Student: The target is CbpM, a chaperone modulator from Noviherbaspirillum, possibly just one domain of it. Its sequence is: MDGMTLEAVWLNEGQTCSFLTLIEASGLTGEEVQWLMESGALMPLPLPAPEAEPQPQESLSFPAAALPVARLARRLRDDFELDRAGLALALRLMQRIDTLEQEVARLRARLPVRHGPA

The starting design is an 87-residue helical minibinder: SRRKKEKLVEFLFSRLESLQESAEELSDEEDRELLEAIFLRIRAGLLEYAKGSDKEALEIFDDFFEDDETSSLDTEELKELYEKIKE

Predicted starting complex, target first:
């Protein structure tokens, strides 16, 4: 029973995935993941400090939520042949929609329907 | 190409329709109004993107994505913006 798989974004309790896992699970290249980091669509952990030297890509960690974003980027790139602007736009929209889906689901689960008679 | 952008817009609208159906079942009118404003802005940006106006679409979405949660949107302003873009 794998209720804690990457597809089930339950709680972000420090779950992370490595740079290599992100590539393998998404099908993106390392260069594409780096582009998404530079565009702000992916955020590594810990966030880069001004003093920090660039780390080898293989040592980077990402929150588990980065995996759905990376997989979506791969599908969008392949299905639609998007340029970088279109890809960034689509990814930011999908992240927002995912957040809204979670919020609506929470609202429906926490509050019963207020006495709509029918 | 233009055809590829239209397919992307259809994909995103399909995802959005499921969310809109869930939001319509919420009883709180303020929640529904907030979500409707968000949907209008997304649709406006997608229409500009489908027209090939990448910069205008990004500008619409950038204003929307300024770290705001969904609670700070002004539904009336978004409806005005949507009507202007639809022209």

Where does it sit?

Tutor: It covers the target loop holding F80, E81 and L82, then follows a helical face where L89, L93, I97, L100, V104 and L107 run between charged residues. The structures and every gain or loss in binding are computed predictions that no measurement has confirmed.

Student: What does the binder swap F61M do?

Tutor: It is predicted to be harmless, and the starting design remains the current lead. Methionine in the binder's third helix meets target L89 and L93 just as phenylalanine does, so an aromatic ring seems unnecessary here.

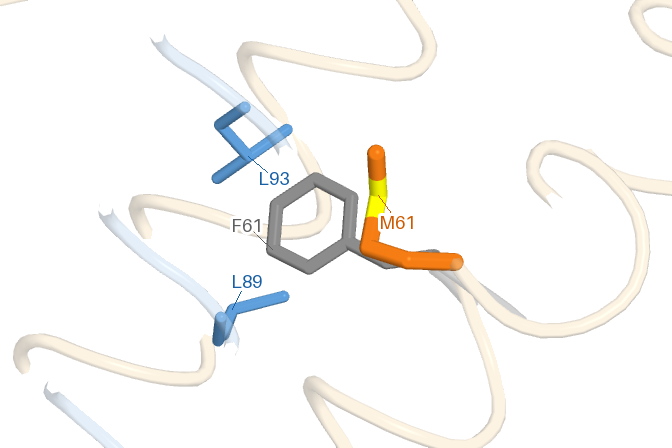
F61M beside target L89 and L93, with the old side chain gray, the new one orange and target residues blue. Each close-up shows one of several predicted models, with close polar atoms joined by dashes; the text counts only contacts that most of the models share.

Student: What about S27T?

Tutor: It ranks about level and is not kept. This loop serine has no steady partner, whereas threonine reaches target L111, and binder L12 picks up target L93. Extra contacts need not improve a design.

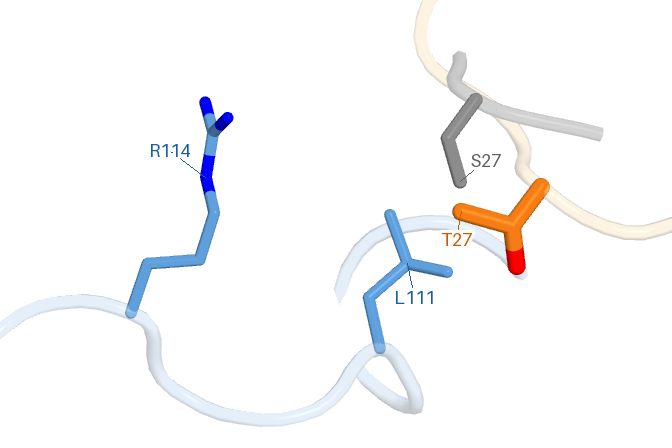
S27T with target L111 and R114.

Student: And next door, L26F?

Tutor: That is predicted to be harmful. The loop leucine rests against target L107 and R108, but with phenylalanine the binder cannot be placed reliably. A rigid ring may fit poorly where a smaller, branched side chain sits.

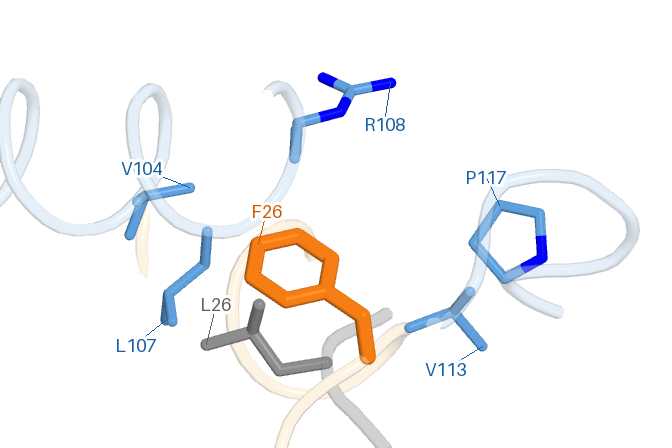
L26F with target V104, L107, R108, V113 and P117.

Student: How does F11V+L19R+F61V fare?

Tutor: It ranks lower, and its binding arrangement is uncertain. In the lead's first helix, F11 touches target F80 and L19 lies against target L100, E101 and V104. The candidate shrinks both phenylalanines and puts a charge into a largely greasy contact. Any of these could cost it.

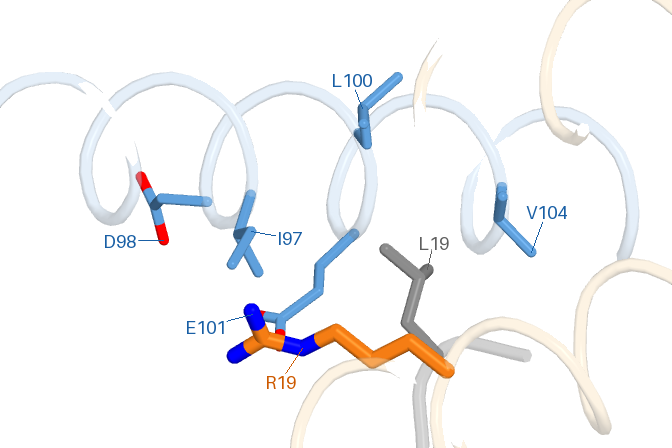
L19R, laid onto the earlier design's pose, with target I97, D98, L100, E101 and V104.

Student: What happens with S27E+D31E+F61T?

Tutor: It is superior by the score and becomes the current lead. Binder E27 reaches target L111. In the second helix, E31 keeps the contact with target L107 and adds a salt bridge to R110, plausibly because glutamate is longer than aspartate. T61 only grazes target L89 and L93. Binder F39 also gains target L100, while binder F64 leaves target R96. The salt bridge is an attractive explanation, but no swap is isolated.

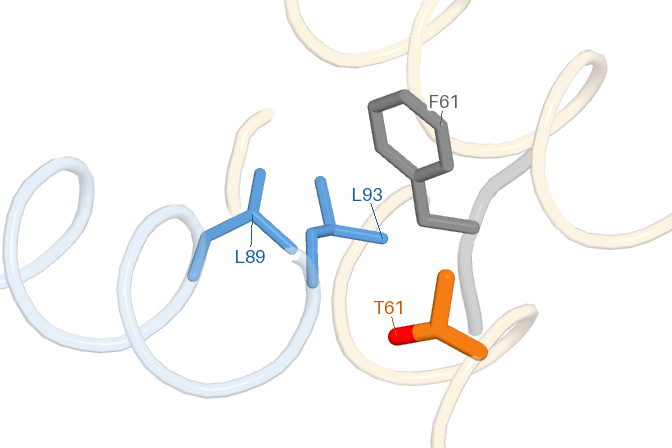
F61T with target L89 and L93.

Student: What of S1T+K4F+L16M?

Tutor: It ranks far lower, with no dependable placement. In the lead, S1 brushes target F80 and E81, K4 touches both and forms a salt bridge with E81, and L16 meets target I97. Phenylalanine cannot replace that charge pairing, which may matter, though the other swaps could share the blame.

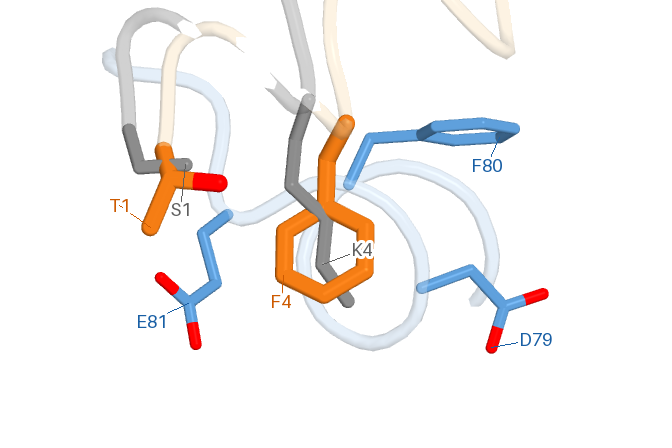
K4F and S1T with target D79, F80 and E81.

Student: How about F39T?

Tutor: It is predicted to be harmless, and the lead stands. The ring in the second helix touches target L100, while the smaller threonine has no lasting partner. That contact appears dispensable.

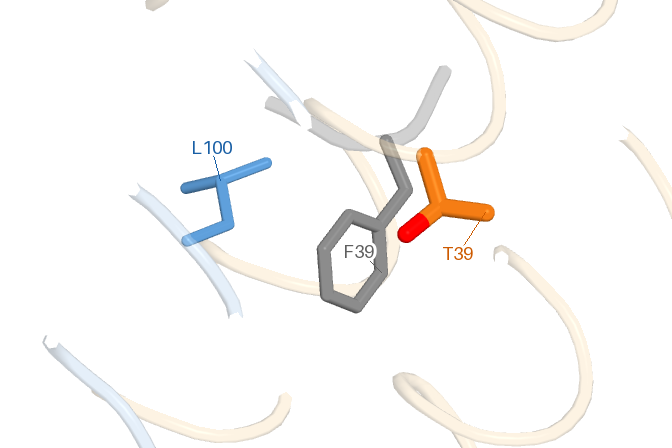
F39T with target L100.

Student: And K7R+R15K+L26N?

Tutor: This candidate is far inferior by the score, and its position on the target is unresolved. In the lead, K7 touches target F80, R15 lies on target I97 and pairs with D98 and E101, and L26 meets target L107, R108 and L111. Lysine keeps the charge but lacks arginine's broad hydrogen-bonding group, and asparagine gives up a greasy surface. Their separate effects are unknown.

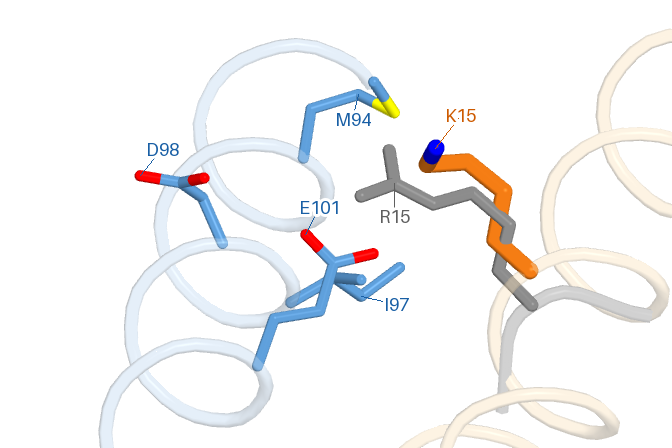
R15K with target M94, I97, D98 and E101.

Student: What does L8Y do?

Tutor: It is predicted to be very harmful. This first-helix leucine nestles against target F80 and L82, and with tyrosine no trustworthy complex emerges. The larger ring and its hydroxyl probably suit this hydrophobic spot poorly.

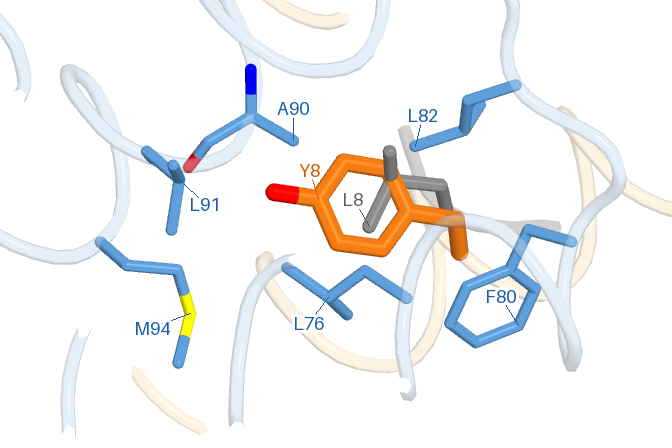
L8Y with target L76, F80, L82, A90, L91 and M94.

Student: What about L73K?

Tutor: The ranking is essentially unchanged, so it is set aside. Neither side chain at this loop position steadily contacts the target, which probably explains the tolerance for a new charge.

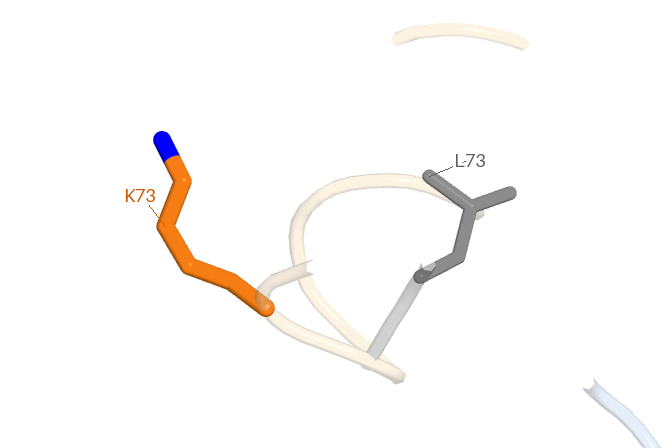
L73K, with the old binder laid onto the new pose and no target residue close enough to draw.

Student: And D62E?

Tutor: It is about equal by the score and is not adopted. The third-helix aspartate forms a salt bridge with target R92 that glutamate fails to keep, and binder L58 loses target L89. Neither contact seems essential in this design.

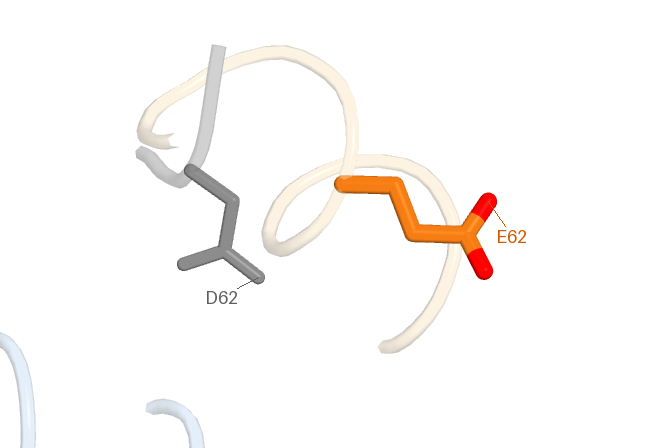
D62E, with the old binder laid onto the new pose and no target residue near enough to show.

Student: How does G45V+K86M fare?

Tutor: It ranks higher and takes over as the current lead. Glycine in the second helix has no side chain to offer, while valine reaches target L93. Binder position 86, in the fourth helix, has no steady target contact either way. Filling space beside L93 is the likelier cause, although the pair is never separated.

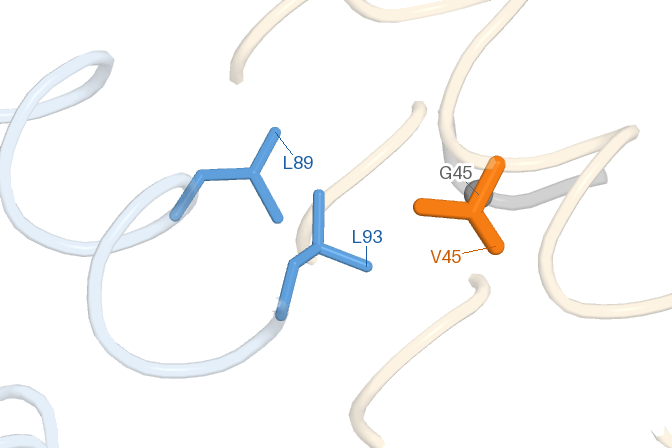
G45V with target L89 and L93.

Student: What happens with L8D+L12I?

Tutor: The pair is predicted to be harmful. Binder L8 now contacts target L76, F80 and L82, but aspartate retains only F80. Position 12 meets target M94 with either side chain. The binder shifts, and its K4 loses target F80. A short, charged side chain among hydrophobic neighbors is the likely problem, though L12I may contribute.

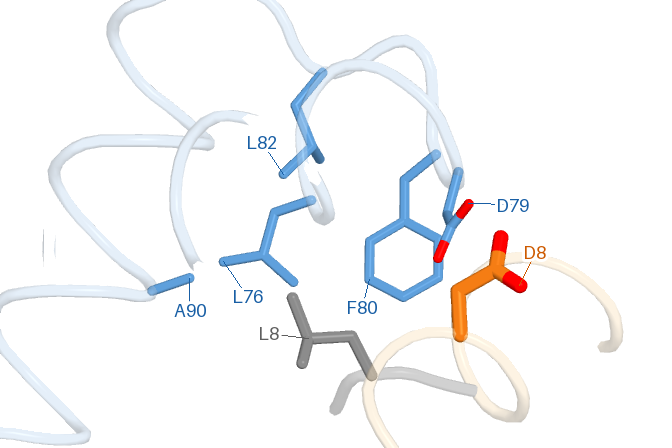
L8D with target L76, D79, F80, L82 and A90.

Student: What of L47Q?

Tutor: It ranks about the same, leaving the lead in place. Although it lies in the second helix near interface residues, neither leucine nor glutamine here holds a contact with the target.

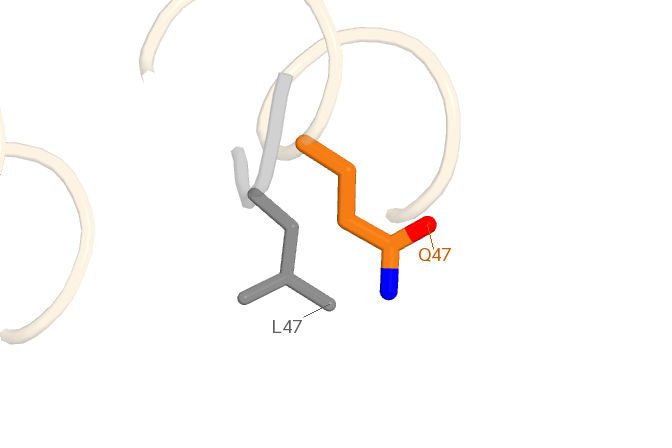
L47Q, with no target residue close enough to draw.

Student: And L26Y+D54S?

Tutor: It ranks far lower, and no reliable complex is found. In the lead, L26 contacts target L107 and R108, while third-helix D54 touches target G86 and sits near the like charge of target D83. Serine would remove that repulsion, so I suspect the tyrosine, especially since phenylalanine alone at position 26 also ranks lower. D54S by itself remains untested.

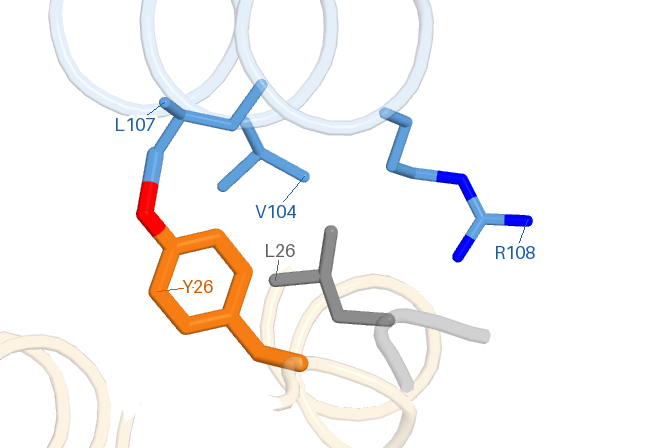
L26Y with target V104, L107 and R108.

Student: What does Y49F do?

Tutor: It is predicted to be helpful and gives the new current lead. The second-helix tyrosine touches target G86 and L89 and hydrogen-bonds to the G86 backbone. Phenylalanine loses that bond, keeps both neighbors and adds target A90 and L93, while binder A57 gains target L89. Without the hydroxyl, the ring apparently settles better into this hydrophobic patch.

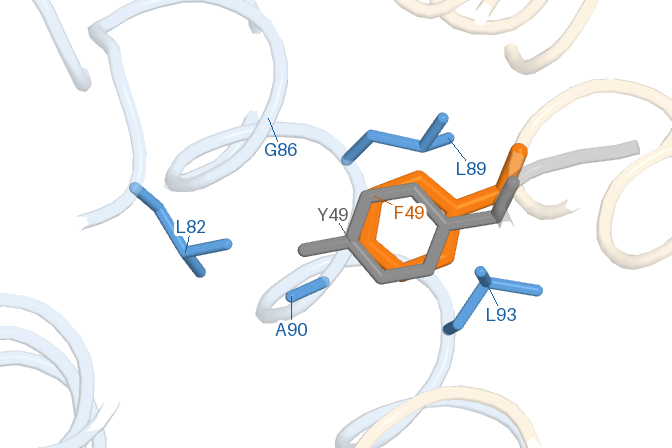
Y49F with target L82, G86, L89, A90 and L93.

Student: How about K7E?

Tutor: It is superior by the score and is kept. In the current lead this first-helix lysine no longer has a steady partner, and glutamate merely skims target F80. However, binder R2 now lies against target D79 and F80 and hydrogen-bonds to the F80 backbone, while binder K4 leaves F80. The charge reversal may reposition the binder's positively charged N-terminus, since the glutamate's own contact explains little.

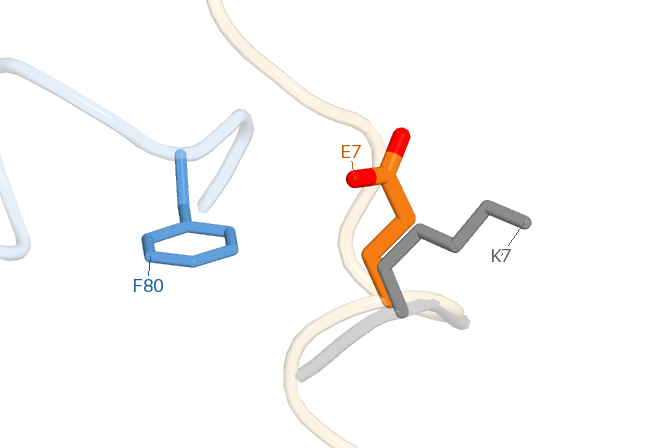
K7E with target F80.

Student: Which design comes out best overall?

Tutor: The one carrying K7E+S27E+D31E+G45V+Y49F+F61T+K86M. It ranks far higher than the start, and its interface is predicted with confidence. Its sequence is: SRRKKEELVEFLFSRLESLQESAEELEDEEERELLEAIFLRIRAVLLEFAKGSDKEALEITDDFFEDDETSSLDTEELKELYEKIME

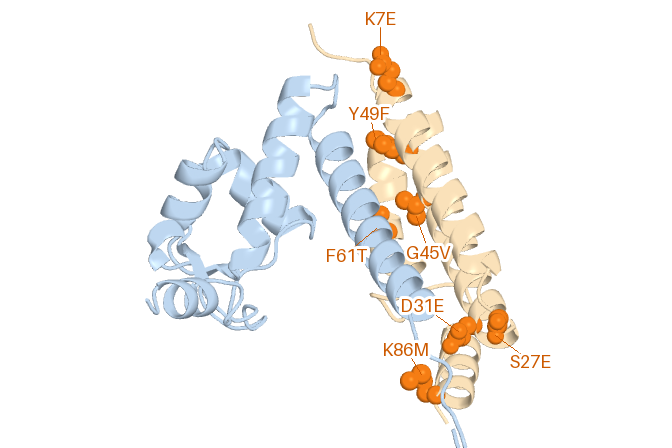
The whole final complex, with the target pale blue, the binder pale orange and side chains that differ from the start as orange spheres.

Student: So what does this target want from a binder?

Tutor: The predictions favor hydrophobic side chains of the proper size along its helical face. Binder V45 and F49 cover target L93, with F49 also reaching L82, G86, L89 and A90. Binder L8 sits against target L76 and F80, L19 against target L100 and V104, and L26 against target L107 and R108. Positions 39 and 61 appear more forgiving, as do 47 and 73 outside the interface.

Around that strip, the modelled complex uses complementary charges: binder K4 with target E81, R15 with target E101, E25 with target R108, and E31 with target R110. None is tested alone, and the bridge from binder D62 to target R92 appears expendable. Glutamate is favored at binder position 7, probably through an indirect effect.

The predictions argue against aromatic rings at binder position 26, tyrosine at 8 and the hydroxyl at 49. With less certainty, because those swaps come in groups, they also discourage charges at 8 and 19 and replacing K4 or R15.